# Designing a minibinder against a surface-adhesin protein E-like domain

A surface that mixes acidic side chains, hydrophobic groups and exposed backbone poses a problem of matching. A binder must cover the nonpolar parts while repaying every polar group that it takes away from water. Such a site, made mostly of strands and loops, lay on the target here, a surface-adhesin protein E-like domain-containing protein from the OM43 clade.

Target sequence: MILRTLIFCFTLLSISAHAEFEFVTTNEDLDEIYFIDLSTLDILKNDHKTVQVLINYQNGFITNNSTVAFSALEENIYDCNKDTIENNFIEYYSETNARGDMVYKNDELSEFIVDFDSPEYRIKEKICN

The starting design was a helical minibinder of 63 residues: NERLIRLGAFARELFQAGYDPKDHAAIRRAIAENLGPEEASDFNVDEVALILKRFANMKKRGL

In silico complex, binder last:
């Protein structure tokens, strides 16, 4: 009885820990694969939406503090009526899928214009339409 | 990861010097002219160009 209860509890905790990463696109020129975490998708005022984005770097990424990352997790706010994105943070991880150690973080707010042929535009299209 | 760090440092110098990631001939010359023979044979033009593209994308995003 006690052993079966412990196994059941452990199984439930494992299931609830998973993010809902959905593939969006690749940037083959940069060996980058883009996913969104559907569990973080939220609707904000003025037709803005926020979501966390996972980027896997198949051949590694050199961060601004000269560390090596194989993935990044960022949180963006998309203006569905404009071509602007606001980034709240980006965290760089030593393994793919935001696993391993966080090797660098930038949480300085930034805003940029999205190119129509970029992965960021593909994400905007997916979540705004 | 020591190799990626050295490659990144070299690519950052080229980025600051204004190298175009599409100009493979210029990148190849920079490798031959600025690195010792061991590093020059180890660094691939395509790898340097890829890192230059990534630095350009980061700069455009304000990161």
């Amino acid at each position: 009885m006690i052993l079966r209860t412990l196994i059941f509890c452990f199984t439930l905790l494992s299931i609830s820990a998973h993010a809902e990463f959905e593939f969006v696109t690749t940037n083959e020129d940069l060996d980058e694969i883009y996913f969104i975490d559907l569990s973080t998708l939220d609707i904000l005022k003025n037709d803005h939406k926020t979501v966390q984005v996972l980027i896997n770097y198949q051949n590694g990424f050199i961060t601004n503090n000269s560390t090596v990352a194989f993935s990044a997790l960022e949180e963006n706010i998309y203006d569905c009526n404009k071509d602007t994105i606001e980034n709240n943070f980006i965290e760089y991880y030593s393994e793919t899928n935001a696993r391993g150690d966080m090797v660098y973080k930038n949480d300085e707010l930034s805003e940029f214009i999205v190119d129509f042929d970029s992965p960021e535009y593909r994400i905007k299209e997916k979540i705004c339409n | 990861n020591e190799r990626l760090i050295r490659l990144g440092a070299f690519a950052r110098e080229l980025f600051q010097a204004g190298y175009d990631p599409k100009d493979h001939a210029a990148i190849r010359r920079a490798i031959a002219e600025n690195l010792g023979p061991e590093e020059a044979s180890d660094f691939n033009v395509d790898e340097v160009a890829l890192i230059l593209k990534r630095f350009a994308n980061m700069k455009k995003r304000g990161l």

All structures and outcomes below came from computational prediction, and none was measured. Each step changed the template, meaning the best design up to that point, and was compared with it.

## Step 1: N1W

N1W sharply decreased predicted affinity relative to the template. The binder's N1, in the N-terminal loop, had rested against target V68, whereas the tryptophan variant could not be placed with confidence. An indole may have been too bulky here, though no reliable structure showed this.

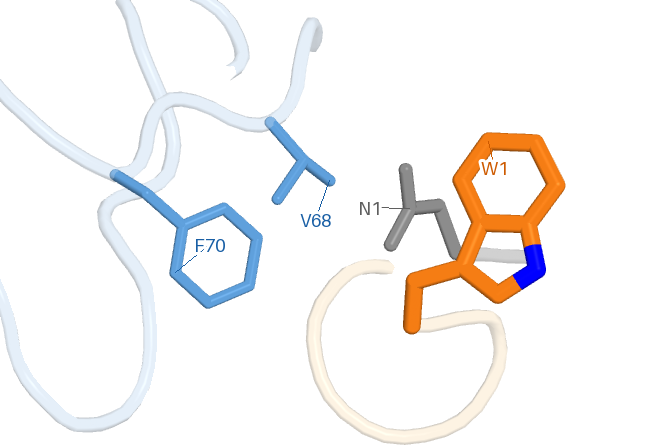
The N1W change near target V68 and F70, with the old side chain gray, the new one orange and target residues blue. Each close-up shows one of several predicted models, with close polar atoms joined by dashes; the text counts only contacts that most of the models share.

## Step 2: R12L

After R12L, the binder was expected to show a large loss in affinity. From helix 1, its R12 had hydrogen-bonded to the backbone of target T63. Leucine's side chain cannot donate such a bond, which may explain why no dependable binding arrangement emerged.

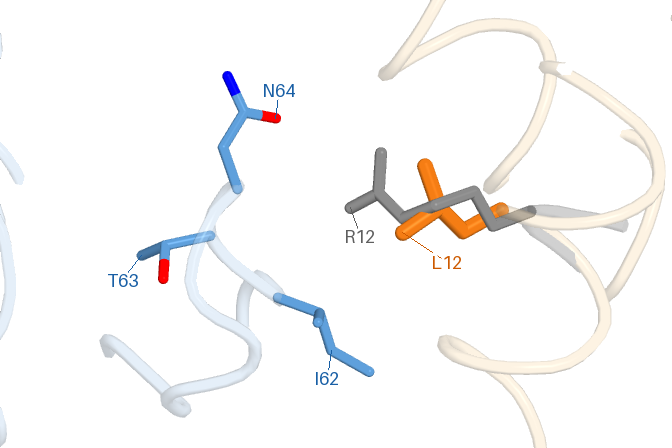
R12L beside target I62, T63 and N64.

## Step 3: R54I

Versus the template, R54I was predicted to bind far worse. The binder's R54, in helix 3, had hydrogen-bonded to the backbone of target L30 and G60, lain against L30 and F61, and formed a salt bridge with E32. Isoleucine could offer only nonpolar contact, and the modelled complex became uncertain.

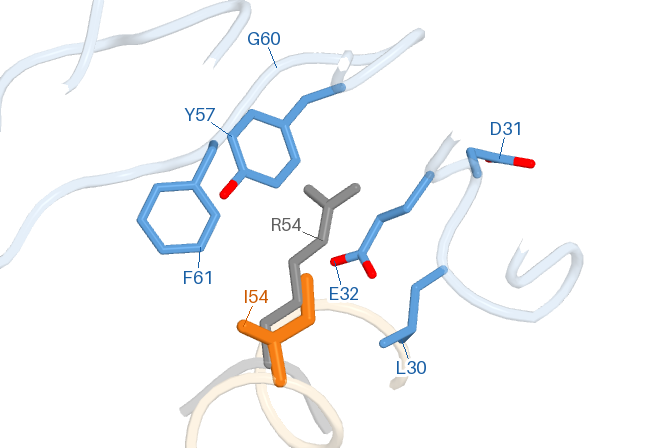
R54I laid onto the earlier design's pose, with target L30, E32, G60 and F61.

## Step 4: R61L

R61L scored far below the template in predicted binding. The binder's R61, in helix 3, had formed salt bridges with target E74 and E120, touched F112 and hydrogen-bonded through its backbone to S110. The leucine variant had no trustworthy placement, plausibly because those carboxylates had lost their positive partner.

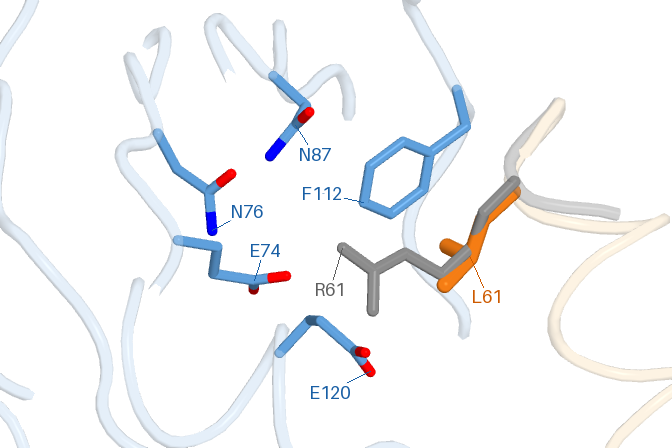
R61L superimposed on the earlier design's pose, near target E74, F112 and E120.

## Step 5: L63Q

The L63Q variant was predicted to perform better than the template. The binder's C-terminal leucine had leaned on target I90. Glutamine instead hydrogen-bonded to target N87, while its backbone bonded to N64. An amide can both donate and accept hydrogen bonds, which likely suited these asparagines. L63Q entered the template.

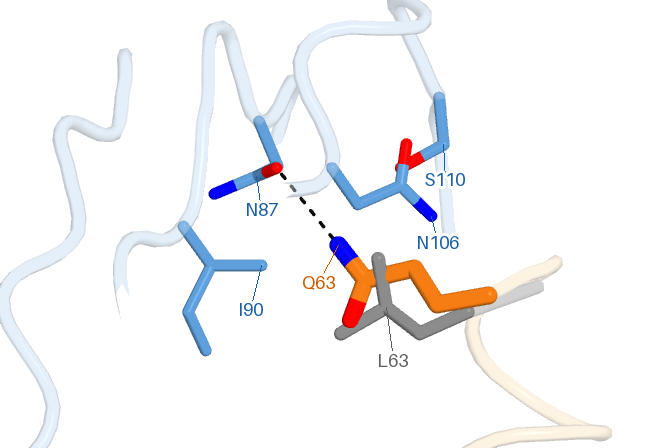
L63Q among target N87, I90, N106 and S110.

## Step 6: M58N

For the M58N variant, computed affinity fell. Methionine and asparagine at this helix 3 position both touched target F61, but a short polar amide was probably a poorer partner for the ring. Elsewhere, binder Q63 gained a hydrogen bond to target N106, and binder R54 lost its salt bridge with target E32. The template kept M58.

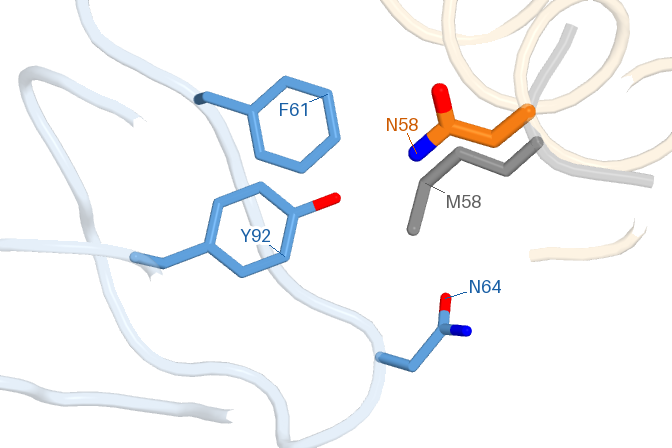
M58N near target F61, N64 and Y92.

## Step 7: Q63F

Predicted affinity decreased following Q63F. The binder's terminal residue gave up its hydrogen bonds with target N64 and N87 and returned to I90. Leucine and phenylalanine had now both trailed glutamine, suggesting that polar pairing was worth more here than hydrophobic contact.

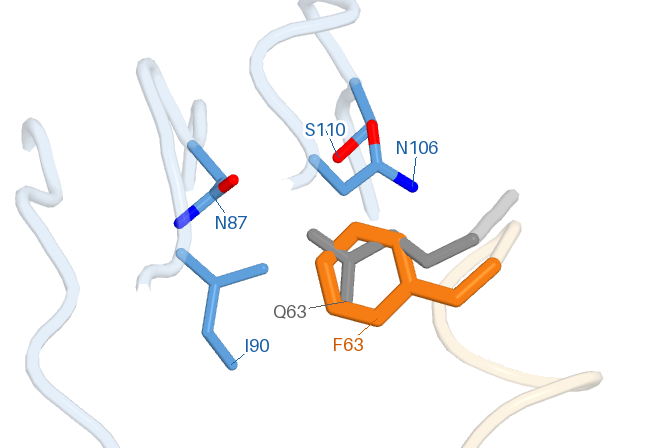
Q63F with target N87, I90, N106 and S110.

## Step 8: L4Y and R12K

After L4Y and R12K together, the binder showed a loss in modelled affinity. In its helix 1, L4 had contacted target V68; tyrosine also reached G60, F61 and I62 and hydrogen-bonded to the G60 backbone. Binder K12, however, lacked arginine's bond to target T63 and only grazed N64. That loss may have outweighed the new contacts, but the changes were not tested separately, and neither was kept.

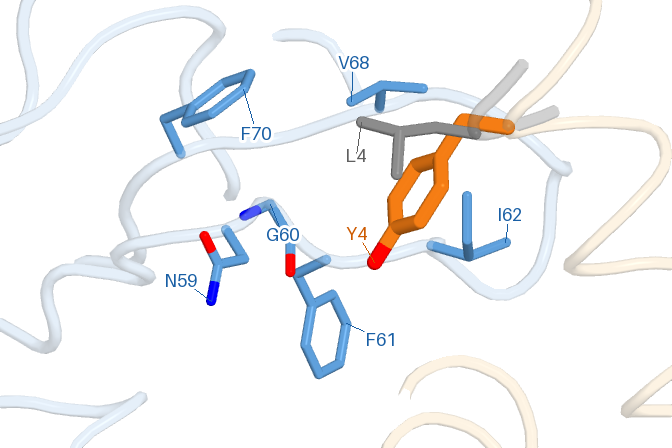
L4Y near target G60, F61, I62 and V68.

## Step 9: R12Q

R12Q was expected to bind much worse than the template. Binder R12 had bonded to the backbone of target T63, and with glutamine the complex could not be modelled reliably. Glutamine is a hydrogen-bond donor too, but it is shorter and neutral, so polarity alone appeared insufficient.

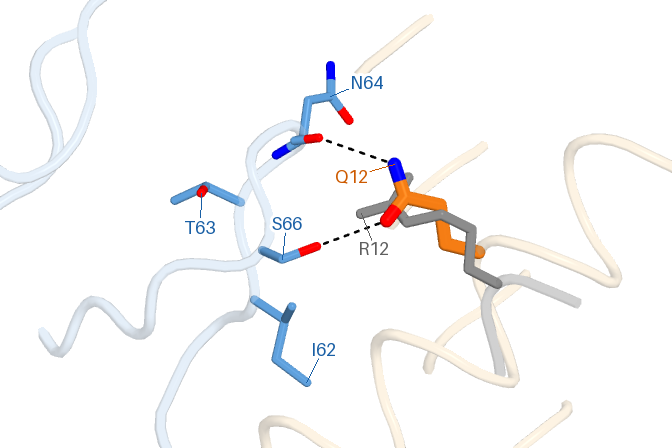
R12Q beside target I62, T63, N64 and S66.

## Step 10: R12Y

R12Y came out far behind the template in computed binding. Tyrosine offered length and a hydroxyl in place of the binder arginine that bonded to target T63, yet gave no credible docked structure. Taken together, the variants suggested a need for arginine's flexible reach and guanidinium group.

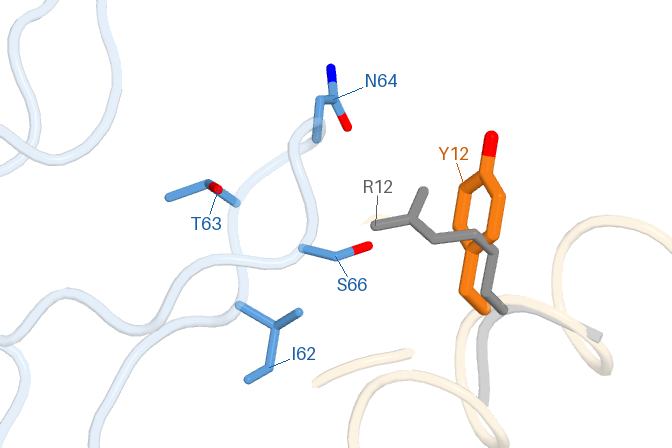
R12Y laid onto the earlier design's pose, near target T63, N64 and S66.

## Step 11: R54F

In the predictions, R54F performed far worse than the template, and its position on the target was unresolved. A phenyl ring might in principle have paired with target F61, but it could not replace binder R54's bonds to the target's L30 and G60 backbone. As with isoleucine, the absence of a side-chain donor was a likely cause.

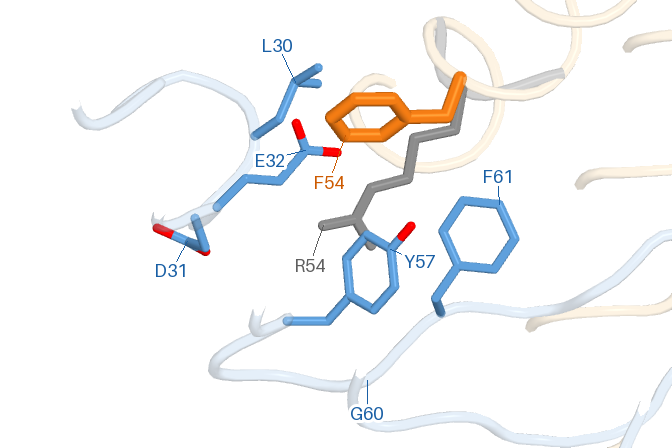
R54F superimposed on the earlier design's pose, with target L30, E32, G60 and F61.

## Step 12: R54Q

For the R54Q variant, predicted affinity rose sharply. Glutamine kept arginine's hydrogen bond to the target's G60 backbone and its contact with F61, while giving up L30 and E32. Binder I51 and F55 now settled against target I62, and binder N57 met target L30, which binder K53 left.

The salt bridge was thus dispensable. A smaller side chain that still donated a hydrogen bond, as isoleucine and phenylalanine could not, seems to have let helix 3 seat better. R54Q joined L63Q in the template.

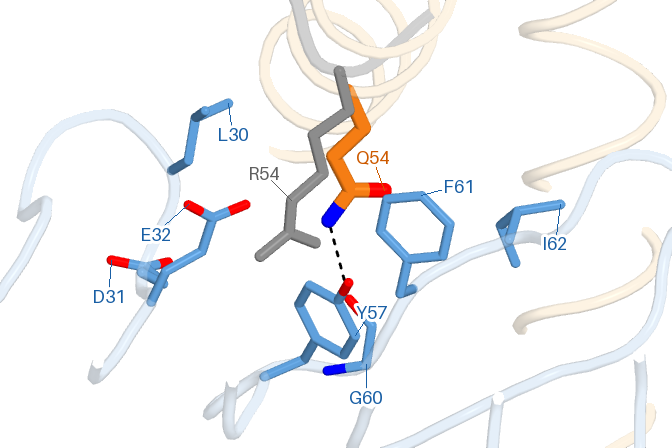
R54Q among target L30, E32, G60, F61 and I62.

## Step 13: N1H

N1H decreased computed affinity. The binder's N1 only brushed target V68 in this template, whereas histidine lay against both V68 and F70, and binder K53 regained target L30. These added contacts did not explain the decline, and N1 stayed.

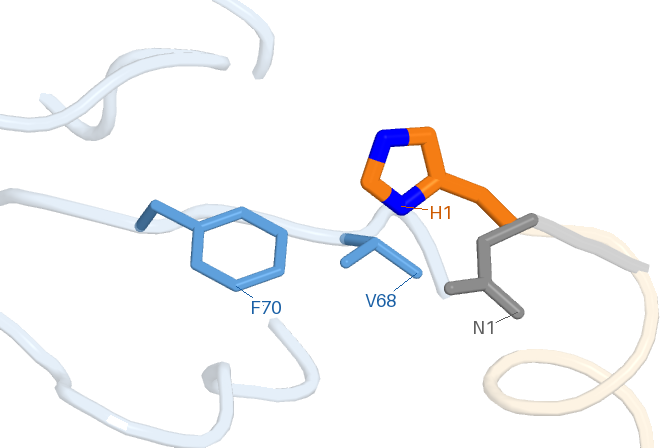
N1H near target V68 and F70.

## Step 14: I5E

After I5E, the binder was expected to have about the same affinity as the template. Both side chains at this helix 1 position merely skirted target S66 and V68, which probably explained the tolerance. Binder K53 gained contact with target L30, and binder Q54 and Q63 gained hydrogen bonds to the target's I62 backbone and S110, respectively. With no net benefit, the change was not retained.

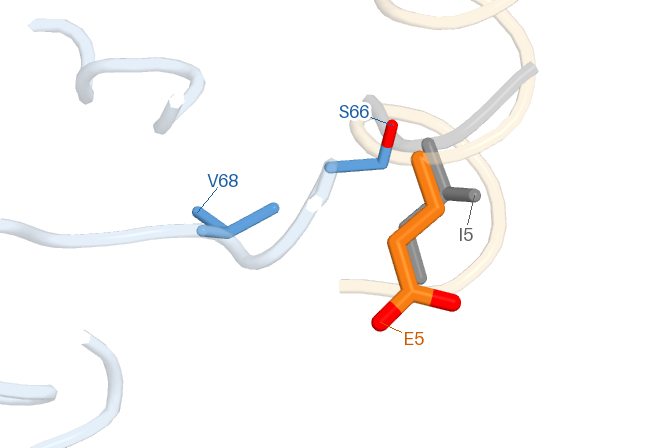
I5E beside target S66 and V68.

## Step 15: N1L

Versus the template, N1L was predicted to bind worse. Leucine made fuller contact with target V68 than asparagine had, but binder K53 lost its salt bridge to target D29. Tryptophan, histidine and leucine had all trailed asparagine. One possible reason was asparagine's ability to cap the start of a helix, which target contacts would not reveal.

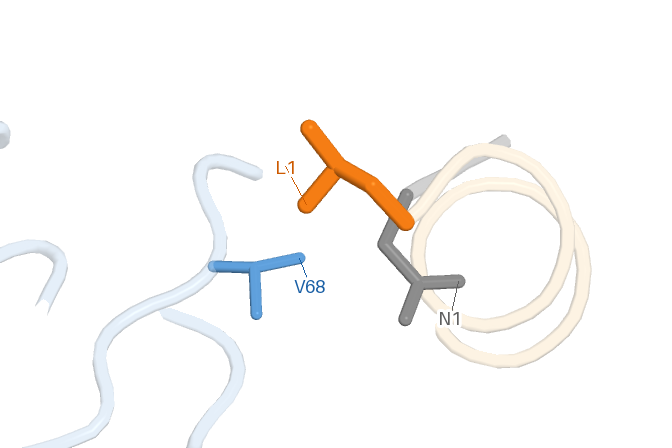
N1L next to target V68.

## Step 16: L4W

L4W fell behind the template in modelled binding. Binder L4 had touched target V68; tryptophan extended to G60 and I62 as well, and binder K53 picked up target L30. The contacts gave no clear cause for the loss, although a large ring may have hindered the seating of the helices. Leucine remained.

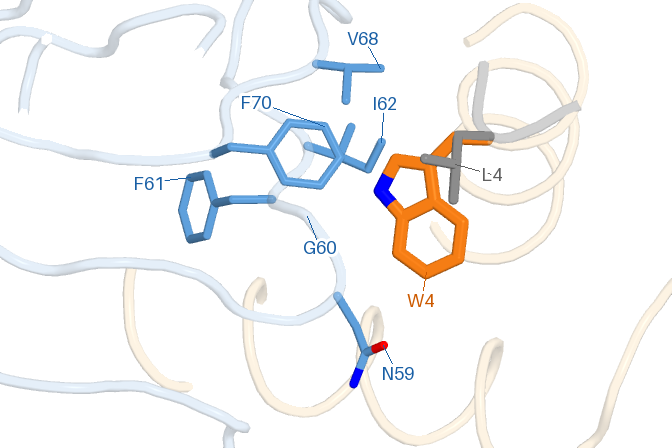
L4W near target G60, I62 and V68.

## Step 17: F43E and E47Q

The variant with F43E and E47Q was predicted to outperform the template. Neither original residue, both in the binder's helix 3, had held a persistent target contact, nor did E43. Binder Q47, however, hydrogen-bonded to the backbone of target N59, and binder Q54 added a bond to that of I62. An amide can donate to a backbone carbonyl where a carboxylate cannot, which offered a plausible explanation, but neither change was tested alone. Both entered the template.

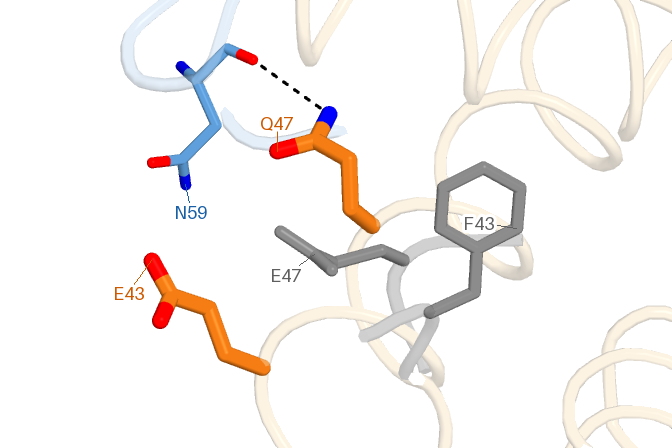
E47Q and F43E, shown with target N59.

## Step 18: R61L

With R61L made on the updated template, predicted affinity fell. Leucine lost the binder's salt bridges to target E74 and E120 and scarcely reached F112. Binder L50 gained contact with target N59, but binder Q54 and Q63 lost their bonds to target I62 and N87, respectively. The penalty was milder than in step 4, perhaps because the rest of the interface now held the binder in place. R61 was kept.

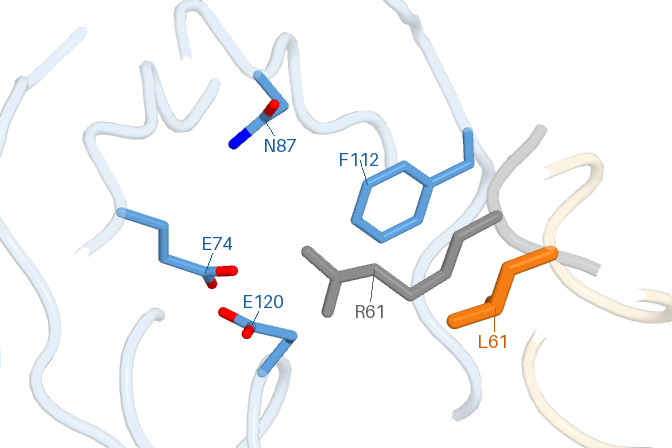
R61L among target E74, N87, F112 and E120.

## Step 19: M58L

Computed affinity was roughly maintained following M58L. Like methionine, the binder's leucine lay against target F61, although binder N1 lost contact with target V68. Set beside M58N, this suggested that nonpolar character mattered more here than exact shape. The template kept methionine.

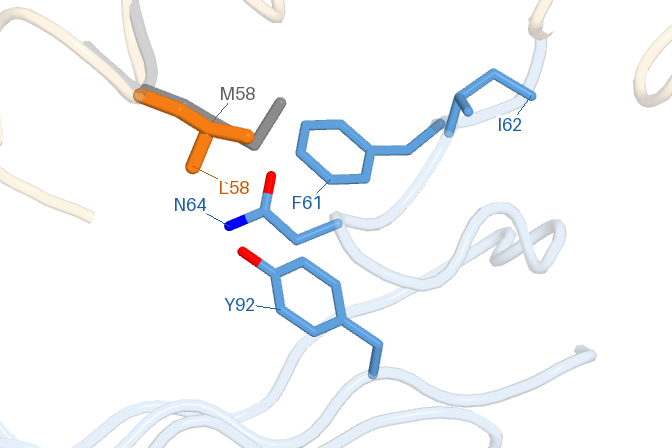
M58L near target F61, I62, N64 and Y92.

## The final design and the target's preferences

The best design was the template from step 17, carrying F43E, E47Q, R54Q and L63Q. It had a confidently modelled interface and was predicted to bind far better than the start.

Final sequence: NERLIRLGAFARELFQAGYDPKDHAAIRRAIAENLGPEEASDENVDQVALILKQFANMKKRGQ

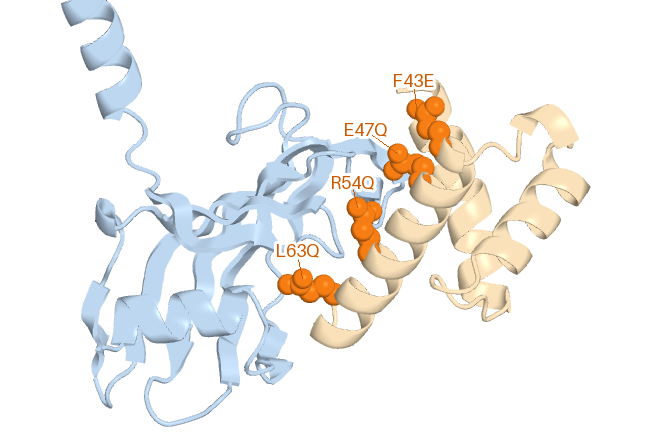
The final complex, with the target pale blue, the binder pale orange and the side chains that differ from the start as orange spheres.

The predictions favored hydrogen-bond donors of suitable length along the target's backbone from N59 to T63. These were glutamine at binder position 54 for target G60 and I62, arginine at 12 for T63, and probably glutamine at 47 for N59, which was tested only together with F43E. At the binder's C-terminus, they favored glutamine at 63, bonding with target N64 and N87.

Nonpolar contact accompanied these bonds. Methionine or leucine at binder position 58 suited target F61, binder L4 met target V68 and F70, and binder I51 and F55 covered target I62. The target's acidic groups were met by positive charge, with binder R61 facing E74 and E120, K53 facing D29 and K60 facing D115. Positions 51, 53, 55 and 60 were never varied, so their roles rested on the modelled structure alone.

The predictions argued against replacing binder R12 or R61, against purely hydrophobic side chains at 54 or 63, against asparagine at 58, and against larger side chains at 1 or 4. Extra contact was not enough to raise predicted affinity, and the favored designs were those whose polar groups found well-placed partners.